Minibinder mutations against a DUF5615 domain

A tyrosine stands out from an exposed strand of the target, a DUF5615 domain-containing protein from Acidobacteriota. A 69-residue minibinder docks along that strand. All structures and binding outcomes here come from prediction, and none from an assay.

Target: MRVFLDACIDPRVSEAFSDHEVRTAVELGWQRLKDNALVALLQDQFDVLVTADQGFEHQQNLKTLRFGLLILHVQRNKVEFYRPLFGQMQAAVAQVKPGEVIHIYGTSGAPGIMRRA

Starting binder: SEVELEIKREGGMVVITVRDEDGRRLIIYVFAEDLGEYIEQIQRYIVRVFQLSPEERERVLRELREVAQ

In silico complex, binder last:
């Protein structure tokens, strides 16, 4: 799968997709593109868009997309908040079809913090 | 007739699949222990994506709450 990581995501998240071709918005110089322009470029170059921006799909007709959409919901944009989700992210990228959307919600608590009862 | 909701558990996560009349699907992964905190956000999102009627909106909310109990 050709995976595109949106600029709003910690680039270390690419570690989750080592079995795929992964590119980031920043490395391609696409970080400031408007959503419509970004969608047009993705249609021919990528199979999955990974983002934390929910606004993206609200403005798009999902039926016209030639790529799948993976939306991540974490408390902070730091890789340690994404790492507990890496397994689900890998499974999602493997199954998502063009025009489909998969949401993955991270834990409500901070990762790695011991809670006292 | 507008959407079908399938909810199942896979390990520590709940997987919510929403299908429209065309067979398109939306899939949501959320930790079971956190589902209660995300119910309203998830329901609002499903409503917006599929443009659900008030009746469908209430049905989706009820089904999510039953799983989160």
């Amino acid at each position: 799968m050709r995976v595109f990581l949106d600029a709003c995501i910690d680039p270390r998240v690419s570690e989750a997709f080592s079995d795929h071709e992964v590119r980031t918005a920043v490395e391609l110089g696409w970080q400031r593109l408007k959503d419509n322009a970004l969608v047009a470029l993705l249609q021919d170059q990528f199979d999955v868009l990974v983002t934390a921006d929910q606004g993206f799909e609200h403005q798009q007709n999902l039926k016209t997309l030639r790529f799948g959409l993976l939306i991540l919901h974490v408390q902070r944009n730091k890789v340690e908040f994404y790492r507990p989700l890496f397994g689900q992210m890998q499974a999602a990228v493997a199954q998502v079809k063009p025009g489909e959307v998969i949401h993955i919600y991270g834990t409500s608590g901070a990762p790695g913090i011991m809670r006292r009862a | 007739s507008e959407v079908e909701l399938e909810i199942k558990r896979e390990g520590g996560m709940v997987v919510i699949t929403v299908r429209d009349e065309d067979g398109r699907r939306l899939i949501i992964y959320v930790f079971a222990e956190d589902l209660g905190e995300y119910i309203e956000q998830i329901q609002r999102y499903i409503v917006r994506v599929f443009q659900l009627s008030p009746e469908e909106r209430e049905r989706v909310l009820r089904e999510l709450r039953e799983v989160a109990q």

The binder's third strand pairs with the target's through backbone hydrogen bonds to V101, H103 and Y105, while its first helix covers that tyrosine, Y105. Mutations are always in the binder, and the contact partners named belong to the target. Each candidate is built on and compared with the parent sequence, the best design so far.

Candidate 1. D20→E and Y29→L. D20 has no steady contact; strand residue Y29 lies against Q88, I102 and I104 and hydrogen-bonds to Q95. Set against the parent sequence, this variant is predicted to be an equivalent binder and is not kept. L29 loses Q95 and I102 but retains Q88, I104 and the backbone pairing, suggesting the tyrosine hydroxyl is dispensable.

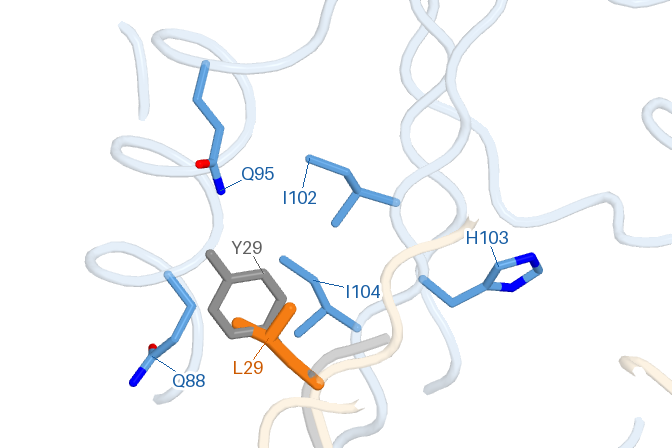
Y29→L near target Q88, Q95 and I102, with the old side chain gray, the new one orange and target residues blue. In every panel, a dashed line is a polar contact in that particular model; some don't hold up in repeat predictions, and the text doesn't count them.

Candidate 2. R25→N. This strand arginine forms a salt bridge with target E100. In simulations of the complex, the variant is predicted to bind less favorably than the parent sequence. No reliable pose emerges. Short, neutral asparagine probably cannot replace the charge pairing.

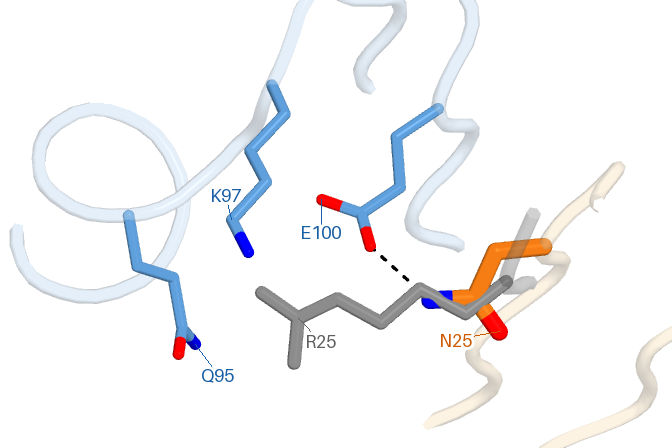
R25→N near target Q95, K97 and E100.

Candidate 3. M13→L and R24→E. M13, on the second strand, rests against target Q88, while R24 grazes L62 and K63. Note on the pair: predicted binding goes down. The model cannot place the binder confidently, so contacts offer no explanation.

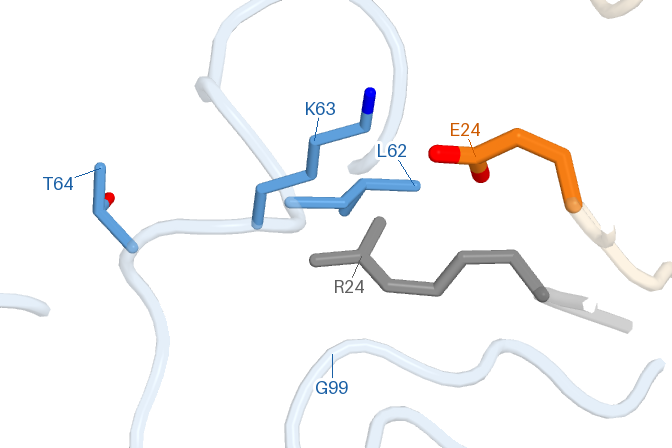
R24→E near target L62, K63 and G99.

Candidate 4. V30→L, F31→M and D34→R. On the strand, V30 touches target Y105 and F31 covers L85, G106 and T107; helix residue D34 hydrogen-bonds to S108. The predicted verdict is a greatly impaired binder. The pose is uncertain, and losing either the aromatic ring or the hydrogen-bond acceptor could contribute.

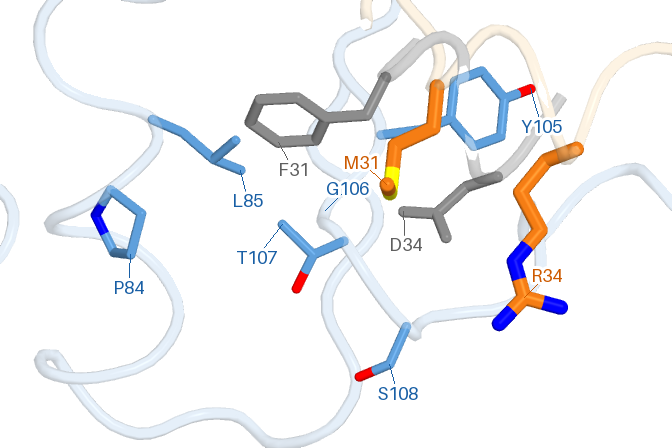
F31→M and D34→R near target L85, G106, T107 and S108.

Candidate 5. R25→E and E37→Y. R25 pairs with target E100, and helix residue E37 hydrogen-bonds to S108. Set against the parent sequence, the variant is predicted to be a far weaker binder. No dependable pose results. Repulsion between E25 and E100 would fit candidate 2, though Y37 may share responsibility.

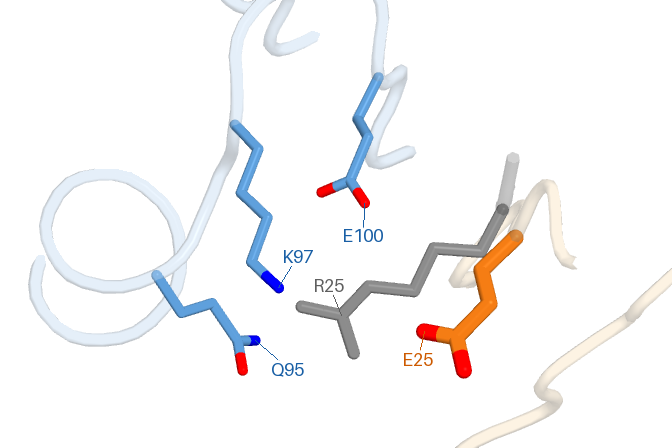
R25→E near target Q95, K97 and E100.

Candidate 6. L26→R. This strand leucine sits against target V101. In simulations, the variant is predicted to bind far more favorably, and it becomes the parent sequence. R26 keeps the V101 contact and adds a salt bridge to E57. Arginine likely suits the spot because its long stem covers the valine while its charged tip reaches the acid.

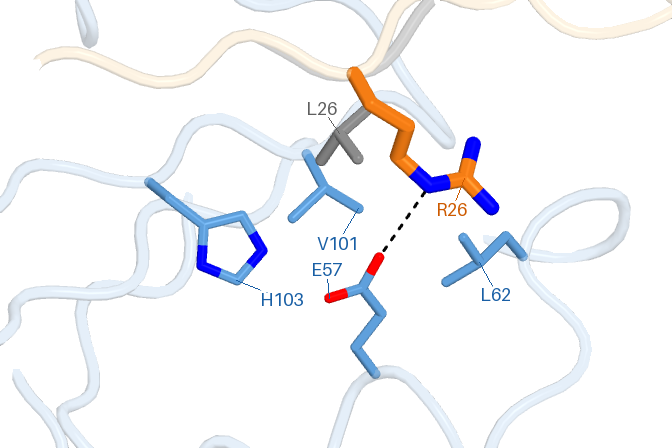
L26→R near target E57, V101 and H103.

Candidate 7. I28→V and Q41→D. Strand residue I28 touches target H103 and Y105, and helix residue Q41 leans on Y105. Note on the pair: predicted binding goes up, and both mutations enter the parent sequence. V28 keeps both partners, while D41 only brushes Y105. These contacts do not explain the gain or show which mutation supplies it.

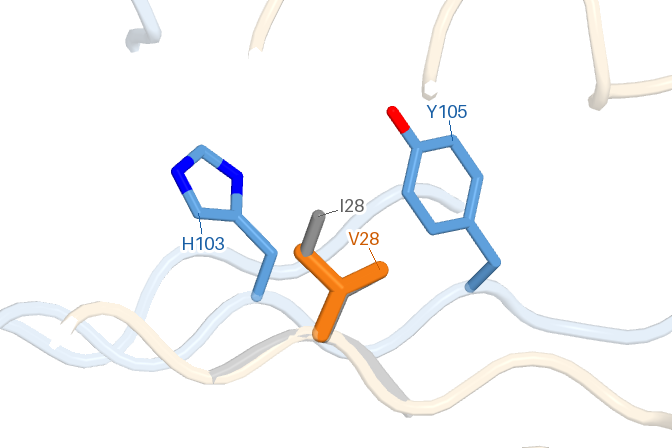
I28→V near target H103 and Y105.

Candidate 8. I27→Q. I27 pairs through its backbone with target V101 and H103, its side chain against I102. The predicted verdict is an impaired binder. Q27 retains these contacts and adds a hydrogen bond to Q95. Isoleucine, nonpolar and branched near the backbone, probably suits the strand and I102 well enough to outweigh that bond.

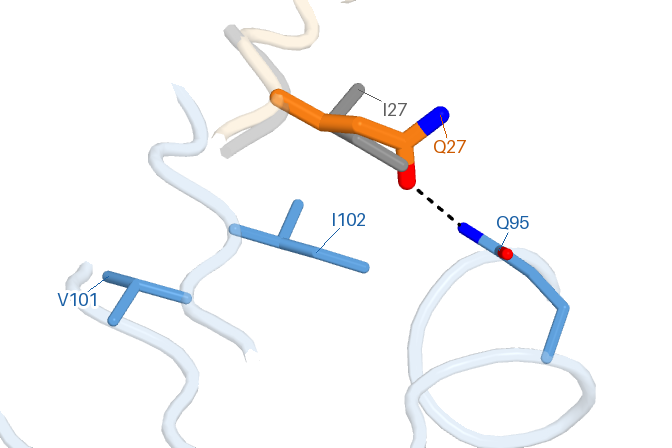
I27→Q near target Q95, V101 and I102.

Candidate 9. I27→Q and Y29→F. Both original residues touch target I102, and Y29 hydrogen-bonds to Q95. Against the parent sequence, the variant is predicted to be a weaker binder. F29 gains A91 and A92, but neither new side chain bonds to Q95. Since Q27 alone is unfavorable, the phenylalanine need not be the cause.

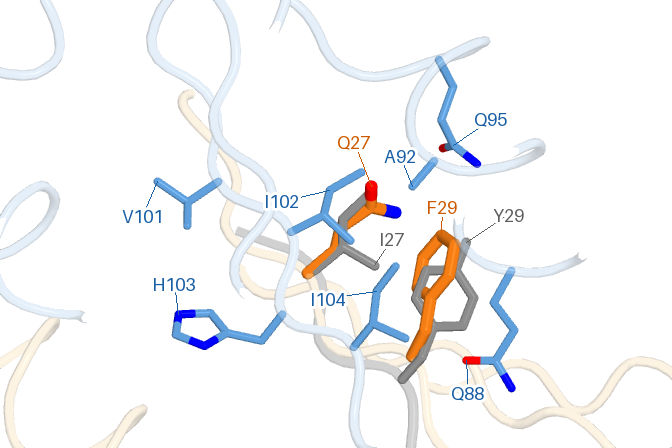
Y29→F and I27→Q near target A92, Q95 and I102.

Candidate 10. R24→Y and R26→N. R24 now rests on target K63 and G99, while R26 bridges to E57. In simulations, the variant is expected to bind far less favorably than the parent sequence. Y24 keeps its neighbors and adds a hydrogen bond to the G99 backbone; N26 holds only V101. The missing salt bridge is the likelier cause, though it is not isolated.

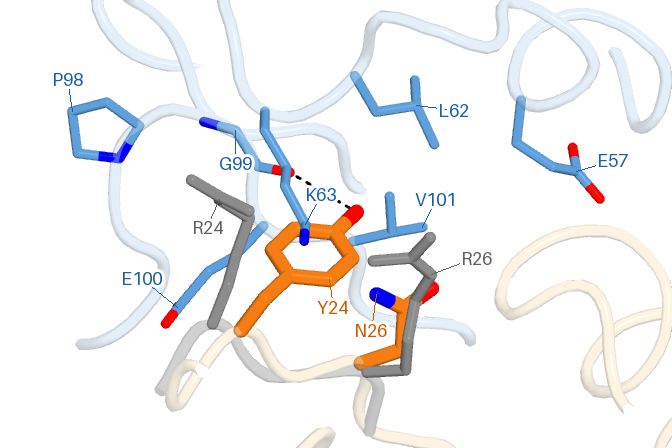
R24→Y and R26→N near target E57, K63, G99 and V101.

Candidate 11. R26→Y. The arginine spans target V101 and E57. Note on this mutation: predicted binding goes down sharply. Y26 turns to H103, touching it and hydrogen-bonding to it, and binder Y45 loses its bond to E57. A neutral ring apparently cannot substitute for the charged reach of arginine.

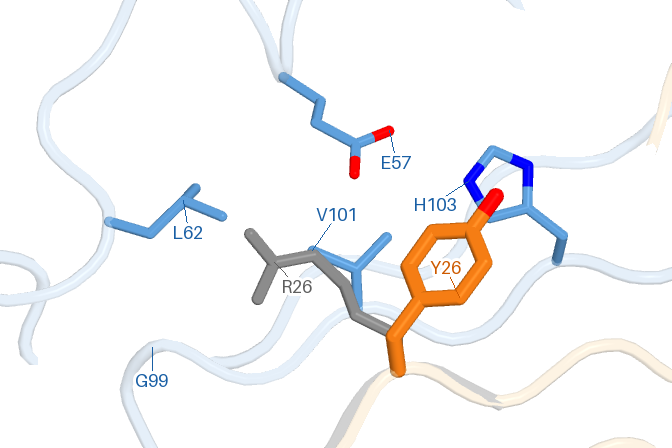
R26→Y near target E57, V101 and H103.

Candidate 12. R24→P, R26→K and I42→L. R24 touches target K63 and G99, R26 engages E57 and V101, and helix residue I42 meets Y105. The predicted verdict is a severely impaired binder. P24 adds L62 and L42 stays on Y105; K26 keeps the salt bridge but leaves V101. Charge alone may be insufficient, or proline, lacking a backbone NH, may distort the strand.

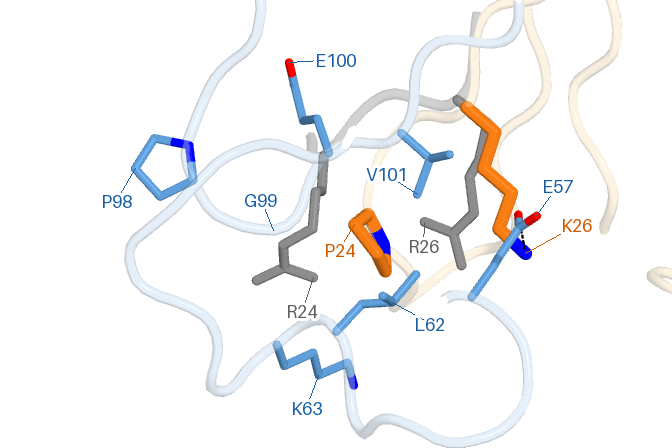
R24→P and R26→K near target E57, L62, K63 and V101.

Candidate 13. R24→Q, D34→N and Y45→R. R24 lies on target K63 and G99, D34 bonds to S108, and helix residue Y45 hydrogen-bonds to E57 and H103. Against the parent sequence, the variant is predicted to be a much weaker binder. The binder shifts, and Q24 and N34 hold nothing steadily. R45 touches H103 and bonds to Q54 instead of E57. The losses probably compound.

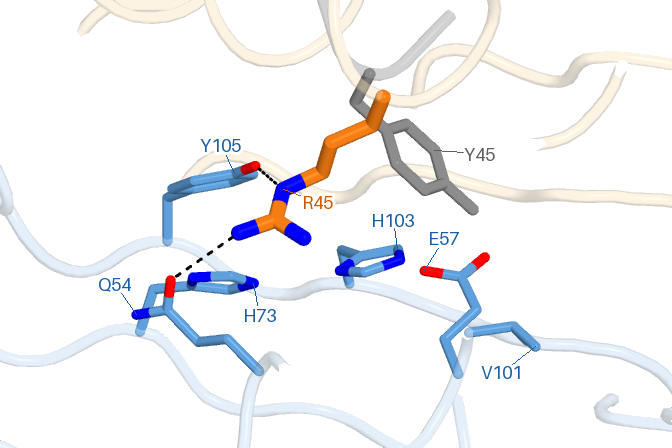
Y45→R near target Q54, E57 and H103.

Candidate 14. G23→A, F31→T and D34→Y. G23 skims target E100, F31 covers L85, G106 and T107, and D34 bonds to S108. In simulations, the variant is predicted to bind much less favorably. A23 has no steady partner, T31 trades the ring's packing for a hydrogen bond to Q88, and Y34 just grazes G106 and R115. This end of the interface seems to lose its anchors.

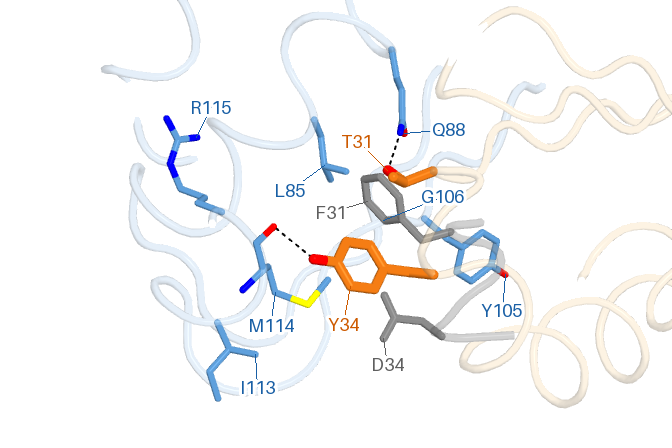
F31→T and D34→Y near target L85, Q88, G106 and R115.

Candidate 15. R24→S, Y29→F and Y38→L. R24 touches target K63 and G99; Y29 contacts Q88, Q95, I102 and I104; helix residue Y38 lies on Y105 and S108 and bonds to Q75. Note on the trio: predicted binding drops steeply. The binder moves, S24 disengages, and F29 and L38 touch only Y105. The lost strand pairing at position 29 may matter, but no single mutation is isolated.

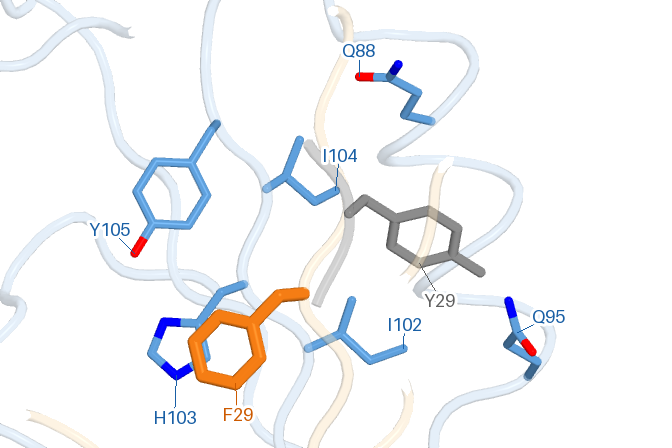
Y29→F near target Q88, I102, I104 and Y105.

Candidate 16. R26→E and R48→H. R26 pairs with target E57, and helix residue R48 hydrogen-bonds to H58. The predicted verdict is a greatly impaired binder. H48 touches H58 without that bond. E26 stays on V101 but brings a negative charge beside E57, a likely source of repulsion.

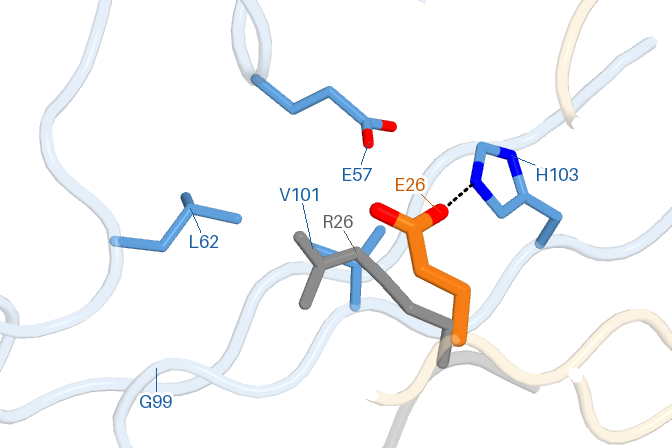
R26→E near target E57 and V101.

Candidate 17. E2→P, Y38→M and E66→A. E2, in a loop, and E66, in the second helix, have no steady contacts; Y38 engages target Q75, Y105 and S108. Against the parent sequence, the variant is predicted to be a stronger binder, and all three mutations are kept. M38 touches only Y105, while P2 and A66 still have no steady partner. Contacts leave the improvement unexplained.

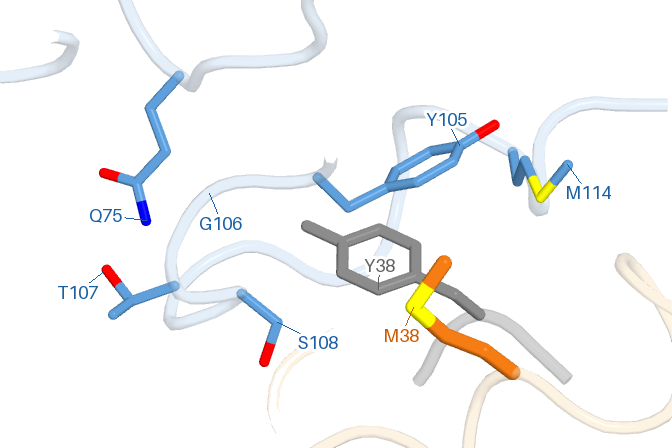
Y38→M near target Q75, Y105 and S108.

Candidate 18. I27→L and F31→N. I27 sits against target I102, and F31 covers L85, G106 and T107. In simulations, the variant is expected to bind far less favorably than the parent sequence. The binder shifts; L27 keeps its contacts, while N31 swaps the ring's packing for a hydrogen bond to Q88. The resemblance to candidate 14 points tentatively to position 31.

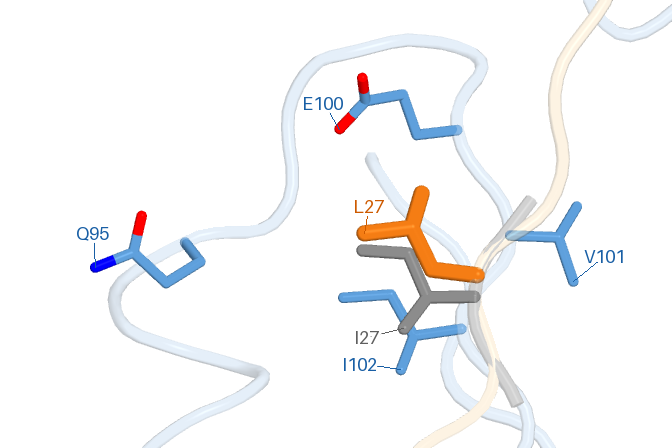
I27→L near target V101 and I102.

The best design is candidate 17, carrying E2→P, L26→R, I28→V, Y38→M, Q41→D and E66→A. It is predicted to bind far better than the start, with a confidently modelled interface.

Final binder: SPVELEIKREGGMVVITVRDEDGRRRIVYVFAEDLGEMIEDIQRYIVRVFQLSPEERERVLRELRAVAQ

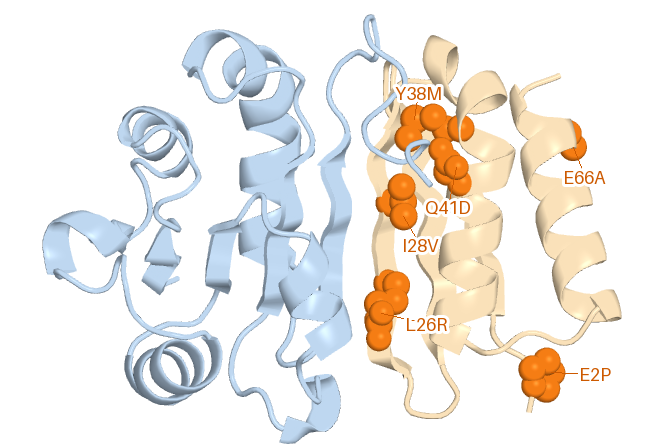
The final complex, with the target pale blue, the binder pale orange and side chains that differ from the start as orange spheres.

The predictions favor a binder strand paired with target V101, H103 and Y105. Single mutations give the clearest preferences: arginine at binder position 26, spanning V101 and E57; arginine at 25, facing E100; and isoleucine at 27, against I102. Position 29 appears to accept leucine as well as tyrosine, and V28 and M38 supply nonpolar cover for target Y105.

With less certainty, since they change only in combination, the predictions also favor an aromatic ring at binder position 31 over L85, aspartate at 34 for S108, and tyrosine at 45 for E57 and H103. They argue against acids facing target E57 or E100, neutral replacements at binder positions 25 and 26, and trading close nonpolar packing for a new hydrogen bond.